The target is the rRNA small subunit methyltransferase F RNA-binding PUA-like domain-containing protein of a Nitrososphaeria archaeon: MRILDHSSRKILEKLLYDQHGVRDAFREFVLVMGGDGKIRATTLETVEVAGKIRKVLQIGLYVAKYRKSKNEVFLSIDGSQLLNDQLTKNVVELSEEECREWMRGAPVKLSTDSYGKYVVGKIEKIYLGSARVSRDGKAYPQVAAWRRIPEE

The starting design is a 71-residue minibinder: MDRDDFDVILQGLDAGTPDVARLYYQSGQRAKERFEKKGNRPVVPVVFNAEDRNNPDAIVAEVERRIAALR

Structure prediction before any mutation:
Amino acid sequence: MRILDHSSRKILEKLLYDQHGVRDAFREFVLVMGGDGKIRATTLETVEVAGKIRKVLQIGLYVAKYRKSKNEVFLSIDGSQLLNDQLTKNVVELSEEECREWMRGAPVKLSTDSYGKYVVGKIEKIYLGSARVSRDGKAYPQVAAWRRIPEE
Amino acid sequence: MDRDDFDVILQGLDAGTPDVARLYYQSGQRAKERFEKKGNRPVVPVVFNAEDRNNPDAIVAEVERRIAALR
């Protein structure tokens, strides 16, 4: 697990600005990234403490995942909730039915084709993380398996 | 049980806003549940505030105290 340096941080900020209109995403945090591309928001003191304690599994709040092969990023559920109304682009308002499908990890049909590659789902004031937009007109939620609601 | 029988999740706060604190707390509890279900080792999530951020040794002591209380 490594702290994102200045240049890597600027890449992330540019992607999130272009994708969701967020300026200086996560500016008050230190960002760390694991081998799986998951980005966690923490503090410098947390990283220091982690170096002094044995058997630390993880640090910080999972906020985004970087897909290196595609140079793409998407926000997690918690990342989208942390940013909340700073998200001004590529946000999809969901009905209650669409919210349930989204949280099951099932695709949701989009009402327009004007979205970018990733959208953030929202119901009322609750942000639900990201879905990947496909050419079939559907958004495919990127909700982690342990965050999904069961089908039955 | 000794210290090495426990795993730790560290959640540091930068600001005292209720939304940030809630996200860290909820994230730690979900991760504890997920990891414990996958393994036998108990997981201790620790959330600490901005005032503690200037004293890493105090935070280390608090983590160790919480683990000791579980033994």

The site centres on a target loop running from Ile53 to Gly60, which pairs with the binder's first strand. The binder's first helix lies against the target's Leu61, Asp78, Leu82 and Arg147, and its second helix against Glu48, Val49 and Lys52.

All structures and effects here come from computed models, not measurements. Each variant is compared with the reference, the best design up to that point.

## Arg30 to Tyr

Should the binder carry Arg30 to Tyr, its predicted affinity falls sharply. In the first helix, Arg30 forms a salt bridge with the target's Asp78 and packs against Arg147 despite their like charges. Tyrosine cannot supply that ion pair, which may be the trouble, but the variant has no reliable pose to inspect.

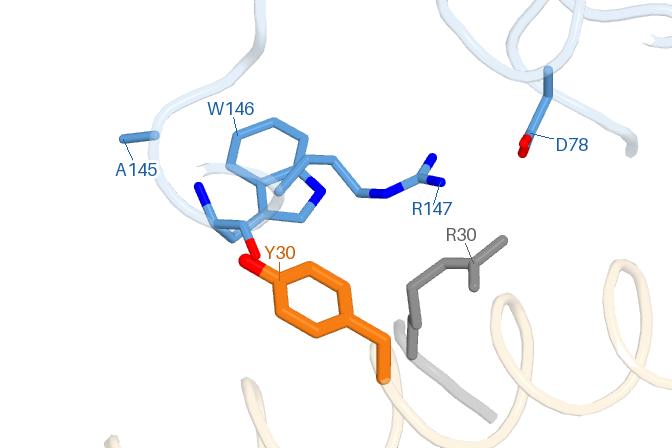
Arg30 to Tyr, overlaid on the earlier pose, with the old side chain gray, the new one orange and the target's Asp78, Trp146 and Arg147 blue. Dashes in these pictures mark polar contacts in a single prediction; some don't hold up in repeat predictions, and the text doesn't count them.

## Arg3 to Glu

In the Arg3 to Glu variant, predicted recognition of the target is poorer than in the reference. This loop arginine hydrogen-bonds to the backbone of the target's Arg54, whereas glutamate finds no lasting contact. An acid might seem suited to so basic a loop, but it cannot replace arginine as a hydrogen-bond donor.

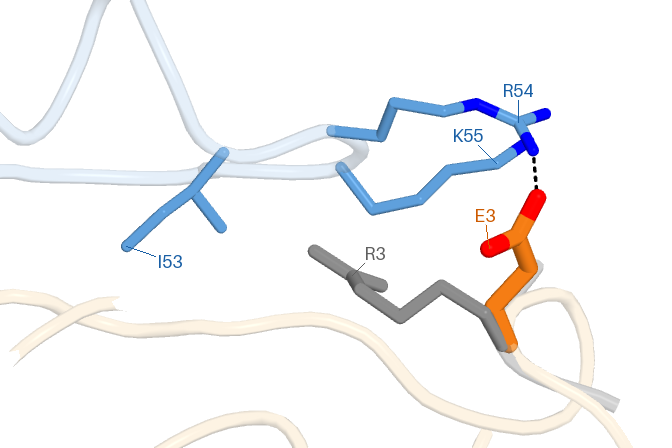
Arg3 to Glu beside the target's Ile53, Arg54 and Lys55.

## Leu10 to Lys

The model says Leu10 to Lys greatly weakens the interface. From the first strand, Leu10 nestles among the target's Val49, Ala50, Val56 and Ile59, while its backbone pairs with Gln58 and Gly60. The variant cannot be placed with confidence, probably because a charge is costly to bury in this hydrophobic pocket.

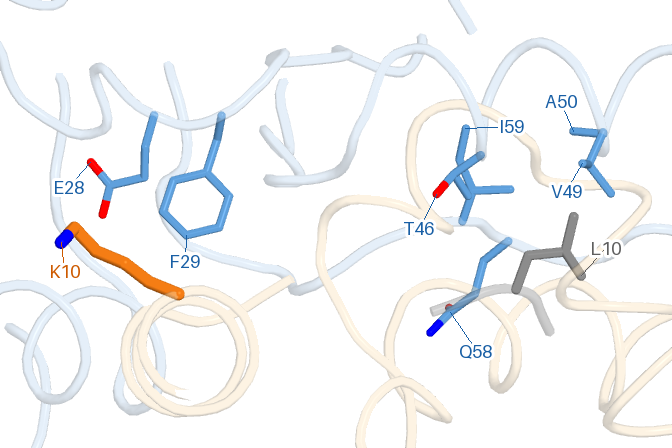
Leu10 to Lys, overlaid on the earlier pose, near the target's Val49, Ala50 and Ile59.

## Asp7 to Leu

With Asp7 to Leu, affinity is predicted to fall. Both side chains rest against the target's Leu57 from the first strand, so the contacts do not explain the loss. A hydrophobic neighbour is apparently not reason enough to give up the acid.

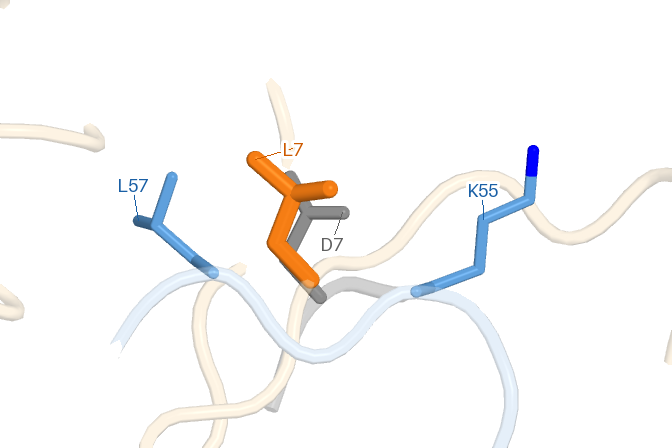
Asp7 to Leu with the target's Lys55 and Leu57.

## Phe6 to Ala

In the Phe6 to Ala variant, computed recognition is about equal to that of the reference. Either residue at this loop position only grazes the target's Lys55, so the ring seems to offer little. The binder's Arg3 loses its hydrogen bond and Val20 gains a contact with the target's Leu82, with no clear net effect. Phe6 stays.

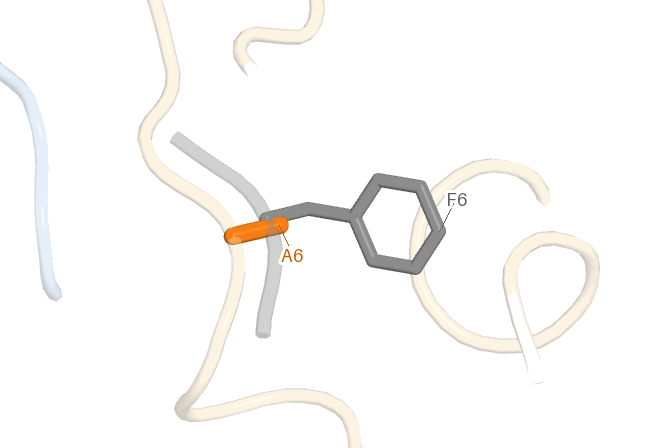
Phe6 to Ala, with no target residue close enough to draw.

## Leu10 to Thr

The model has Leu10 to Thr weakening the interface. Threonine keeps the backbone bonds to the target's Gln58 and Gly60 but gives up all of leucine's side-chain packing. Being short and polar, it presumably leaves the pocket underfilled, and strand pairing does not compensate.

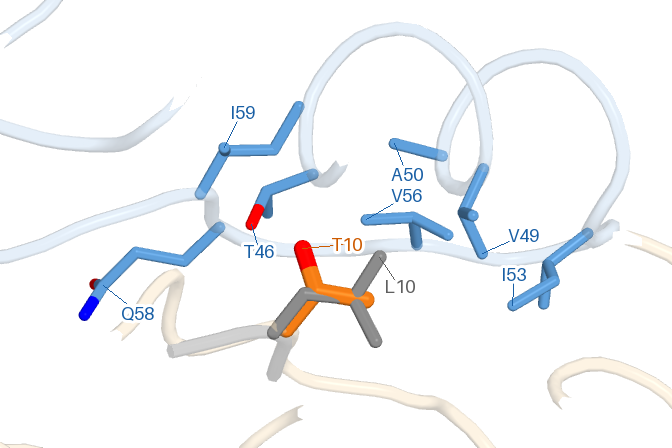
Leu10 to Thr among the target's Val49, Ala50, Val56 and Ile59.

## Ser27 to Gln

Should the binder carry Ser27 to Gln, its predicted affinity holds roughly steady. Serine, in the first helix, scarcely reaches the target's Leu61 and Asp78. Glutamine packs against Leu61 and Tyr62 and hydrogen-bonds to Asp78 and the Tyr62 backbone. The cost of ordering and desolvating it may cancel these gains, and it is not carried forward.

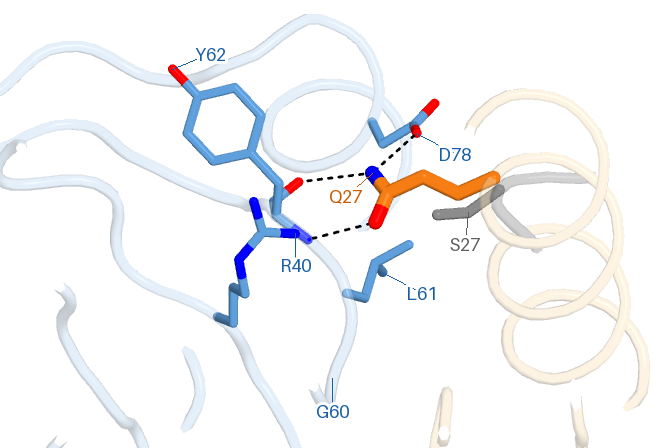
Ser27 to Gln near the target's Leu61, Tyr62 and Asp78.

## Leu10 to Phe

In the Leu10 to Phe variant, modelled recognition is poorer than in the reference. The backbone pairing survives, and the ring reaches the target's Thr46 and Ile53 while losing Val56. Taken with lysine and threonine, this suggests that the pocket selects for shape as well as hydrophobicity.

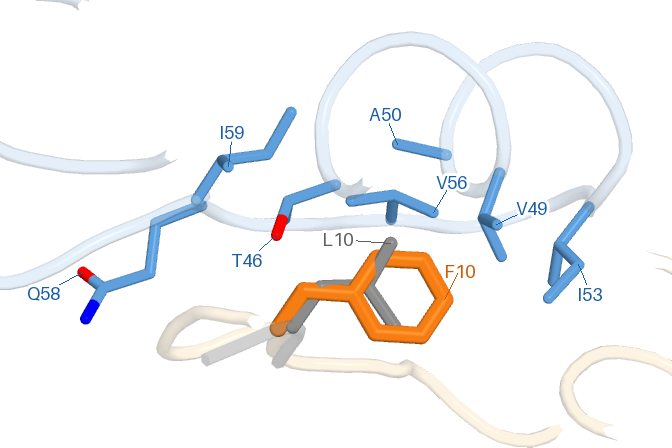
Phe in place of Leu10 among the target's Thr46, Val49, Ile53, Val56 and Ile59.

## Tyr24 to Arg

The model says Tyr24 to Arg weakens the interface severely. From the first helix, tyrosine lies against the target's Phe29, Gly60 and Leu61 and hydrogen-bonds to the Ala41 backbone. Arginine holds none of these contacts. A flexible, charged chain is probably a poor substitute for a ring on this largely nonpolar patch.

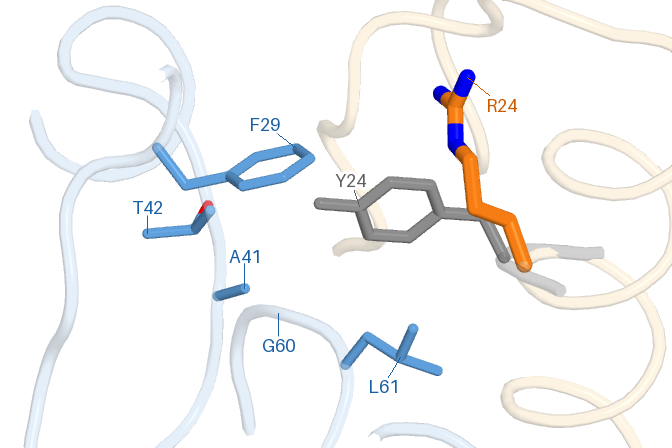
Tyr24 to Arg with the target's Phe29, Ala41, Gly60 and Leu61.

## Glu62 to Asp

With Glu62 to Asp, predicted affinity rises. Neither residue makes lasting contact with the target from this position in the second helix. Elsewhere, the binder's Val20 picks up the target's Leu82 and Arg3 draws near the like charge of Arg54, but neither shift clearly explains the gain. This variant becomes the reference.

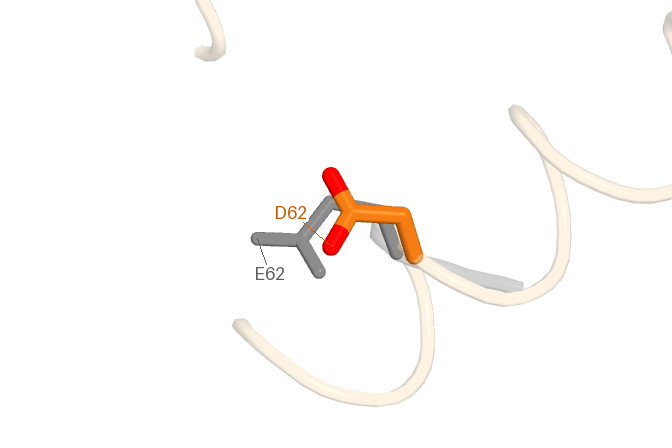
Glu62 to Asp, with no target residue near enough to show.

## Leu23 to Trp

In the Leu23 to Trp variant, predicted recognition is poorer than in the reference. Leucine, in the first helix, fits against the target's Leu61, Gln81 and Leu82, and tryptophan lets go of Leu61. The binder's Val20 and Tyr24 also lose packing, as though the bulky indole disturbs the seating of the helix.

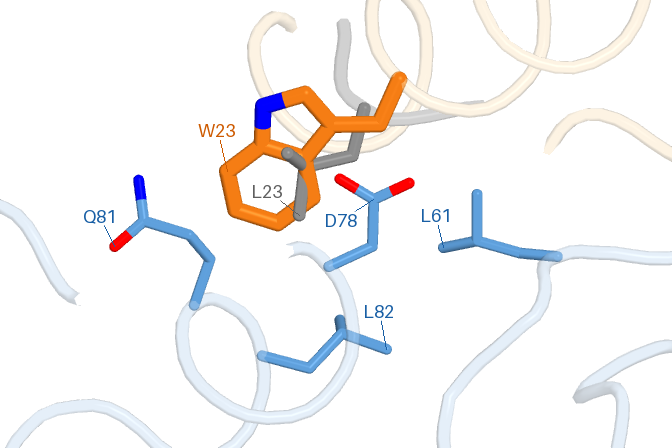
Leu23 to Trp against the target's Leu61, Gln81 and Leu82.

## Val60 to Gln

The model finds that Val60 to Gln weakens the interface. In the binder's second helix, valine packs against the target's Lys52 and Ile53, while glutamine retains only Ile53. A compact nonpolar group probably suits these aliphatic surfaces better than an amide that gains no hydrogen bond.

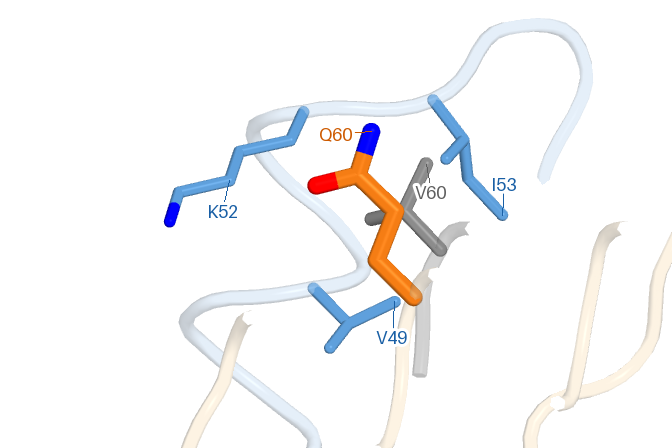
Val60 to Gln near the target's Val49, Lys52 and Ile53.

## Gln11 to Met

Should the binder carry Gln11 to Met, its predicted affinity rises. Just past the first strand, glutamine touches the target's Gly60 and hydrogen-bonds to its backbone. Methionine gives up that bond but packs on both Gly60 and Leu61, and its own backbone bonds to the target's Thr42.

Better nonpolar cover of Leu61 is a plausible reason, though other contacts shift too, including a new bond from the backbone of the binder's Asn54 to the target's Glu45. The reference now carries both Met11 and Asp62.

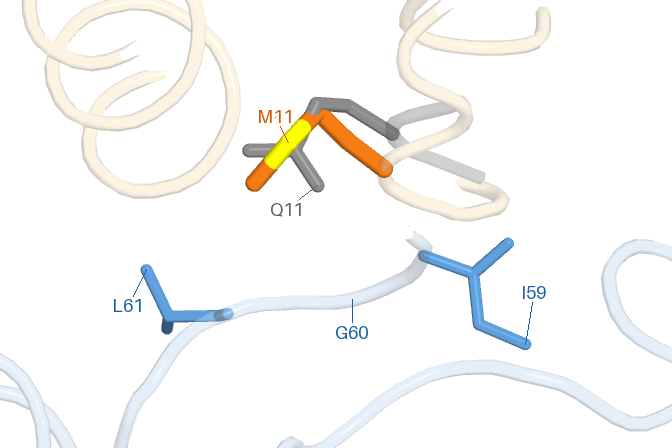
Gln11 to Met beside the target's Ile59, Gly60 and Leu61.

## Val8 to Phe

In the Val8 to Phe variant, computed recognition is poorer than in the reference. Valine packs on the target's Val56 and pairs through its backbone with Lys55 and Leu57. Phenylalanine keeps all this and adds Ile53, but the binder's Arg3 loses its hold on Arg54. The ring may gain its contact at that residue's expense.

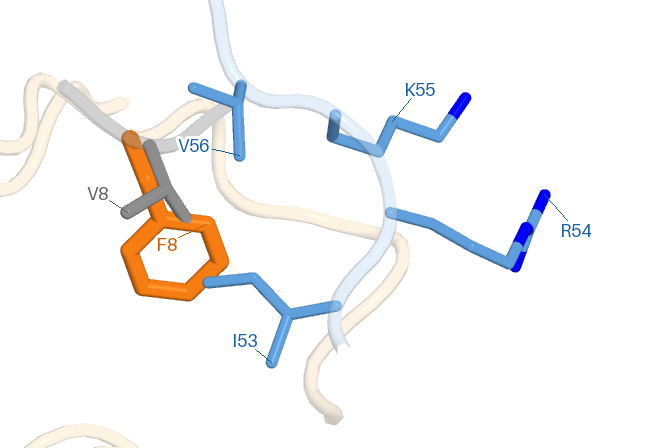
Val8 to Phe along the target's Ile53 to Val56.

## Arg3 to Met

The model says Arg3 to Met greatly weakens the interface. In this reference, Arg3 both packs against the target's Arg54 and bonds to its backbone. Methionine has length but no side-chain donor, and only brushes Ile53 and Lys55. The binder's Val8 and Leu10 also lose some packing, and its Asn54 loses the bond to Glu45.

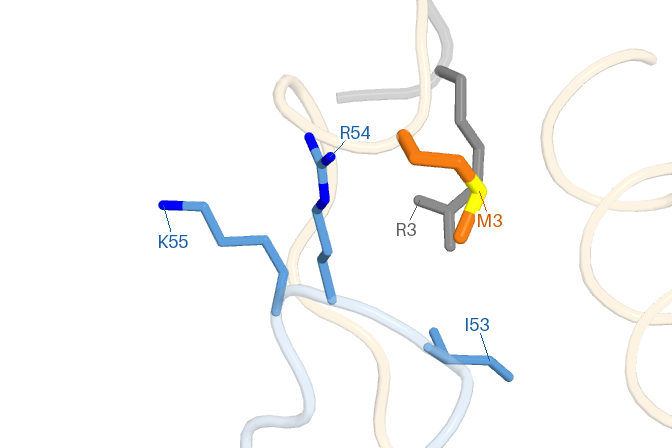
Arg3 to Met near the target's Ile53, Arg54 and Lys55.

## Arg3 to Ile

With Arg3 to Ile, predicted affinity drops steeply. Isoleucine makes no persistent contact in place of those with the target's Arg54, and the losses at the binder's Val8, Leu10 and Asn54 recur. Although Leu10 finds other neighbours, hydrophobic bulk at position 3 seems unable to stand in for arginine.

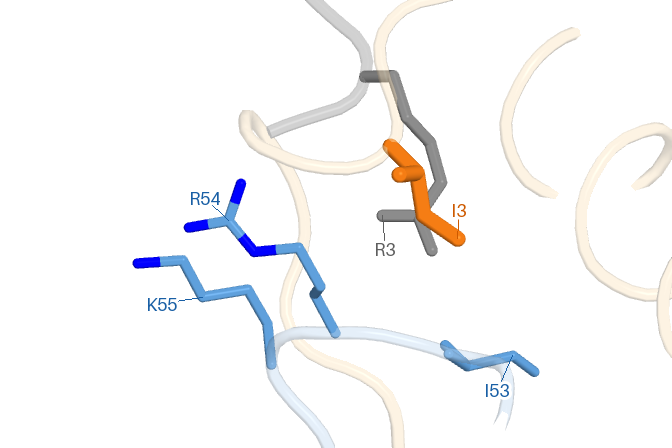
Arg3 to Ile alongside the target's Ile53, Arg54 and Lys55.

## Arg3 to Ala

In the Arg3 to Ala variant, modelled recognition is far poorer than in the reference. Alanine merely skims the target's Lys55, and the same losses appear further along the binder. Since a small residue fails too, crowding is an unlikely cause. What all the replacements lack is arginine's long, positively charged, hydrogen-bonding side chain.

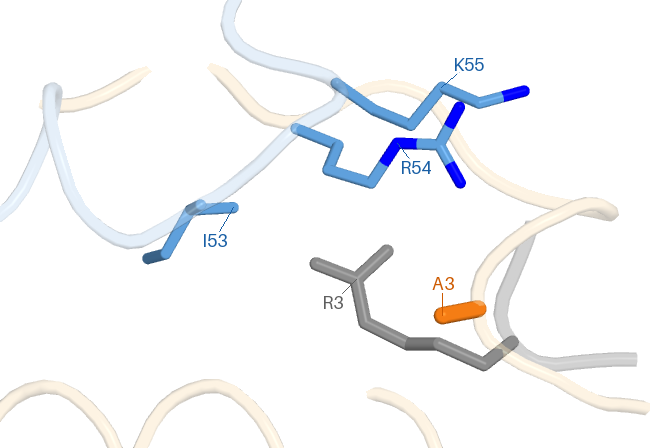
Arg3 to Ala facing the target's Ile53, Arg54 and Lys55.

## Asp4 to Gln

The model has Asp4 to Gln weakening the interface substantially. This loop aspartate forms a salt bridge with the target's Arg54, whereas neutral glutamine makes only glancing contact with Lys55. The binder's Arg3 also loses its hydrogen bond, suggesting that the acid helps hold the two arginines together.

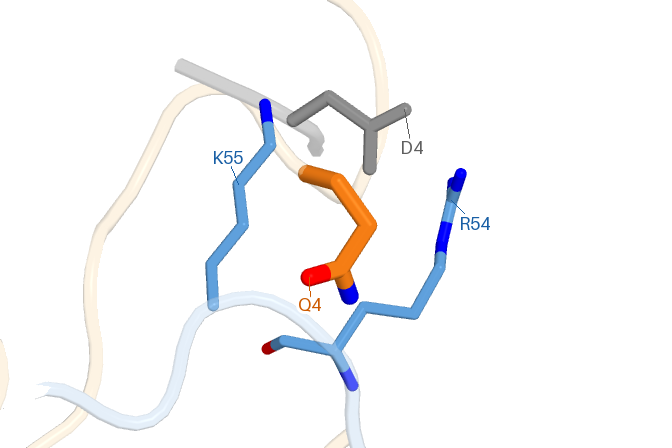
Asp4 to Gln with the target's Arg54 and Lys55.

## Asp7 to Lys

Should the binder carry Asp7 to Lys, its predicted affinity falls sharply. Lysine still packs on the target's Leu57, but the binder's Arg3 disengages from Arg54. Leucine was also unfavourable here, so the negative charge may be what matters beside this basic loop, although Asp7 shows no salt bridge of its own.

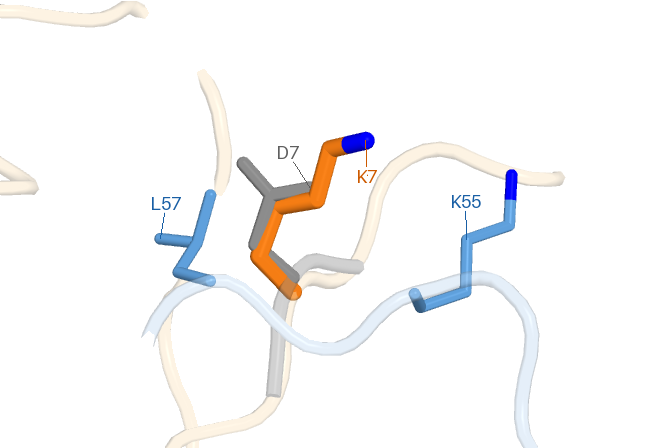
Asp7 to Lys next to the target's Lys55 and Leu57.

## What the target wants

The best design carries Gln11 to Met and Glu62 to Asp. Its interface is modelled with confidence, and it is predicted to bind far better than the starting design.

Its sequence is: MDRDDFDVILMGLDAGTPDVARLYYQSGQRAKERFEKKGNRPVVPVVFNAEDRNNPDAIVADVERRIAALR

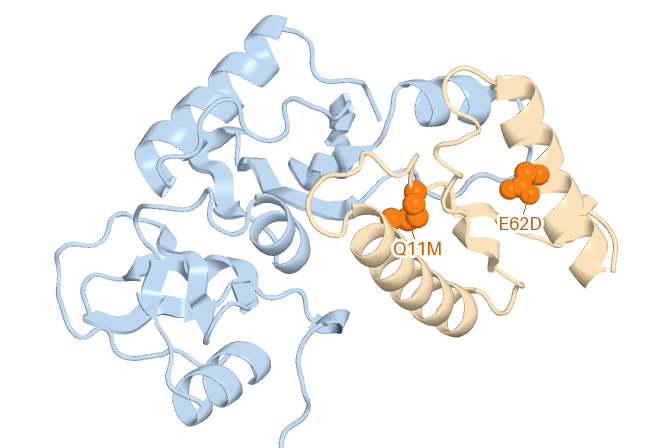
The final complex, with the target pale blue, the binder pale orange and the side chains changed from the start as orange spheres.

The predictions favor a binder strand paired with the target's Lys55 to Gly60, carrying closely fitted nonpolar side chains: valine at binder position 8, leucine at 10 for the pocket around Ala50, Val56 and Ile59, and methionine at 11 over Leu61. From the helices, they favor Leu23 and Tyr24 against that same target leucine, and Val60 against the target's Lys52 and Ile53.

Around this core, the preferred charges are the binder's Arg3 and Asp4 at the target's Arg54, Asp7 nearby, and Arg30 opposite the target's Asp78. Aspartate is also preferred at binder position 62, for reasons the contacts leave open, while positions 6 and 27 tolerate the substitutions tried.

The models argue against larger aromatics at binder positions 8, 10 and 23, against polar or charged replacements at 10, 24 and 60, and against removing or reversing the charges at 3, 4, 7 and 30. Extra contacts alone are no guarantee of better predicted binding.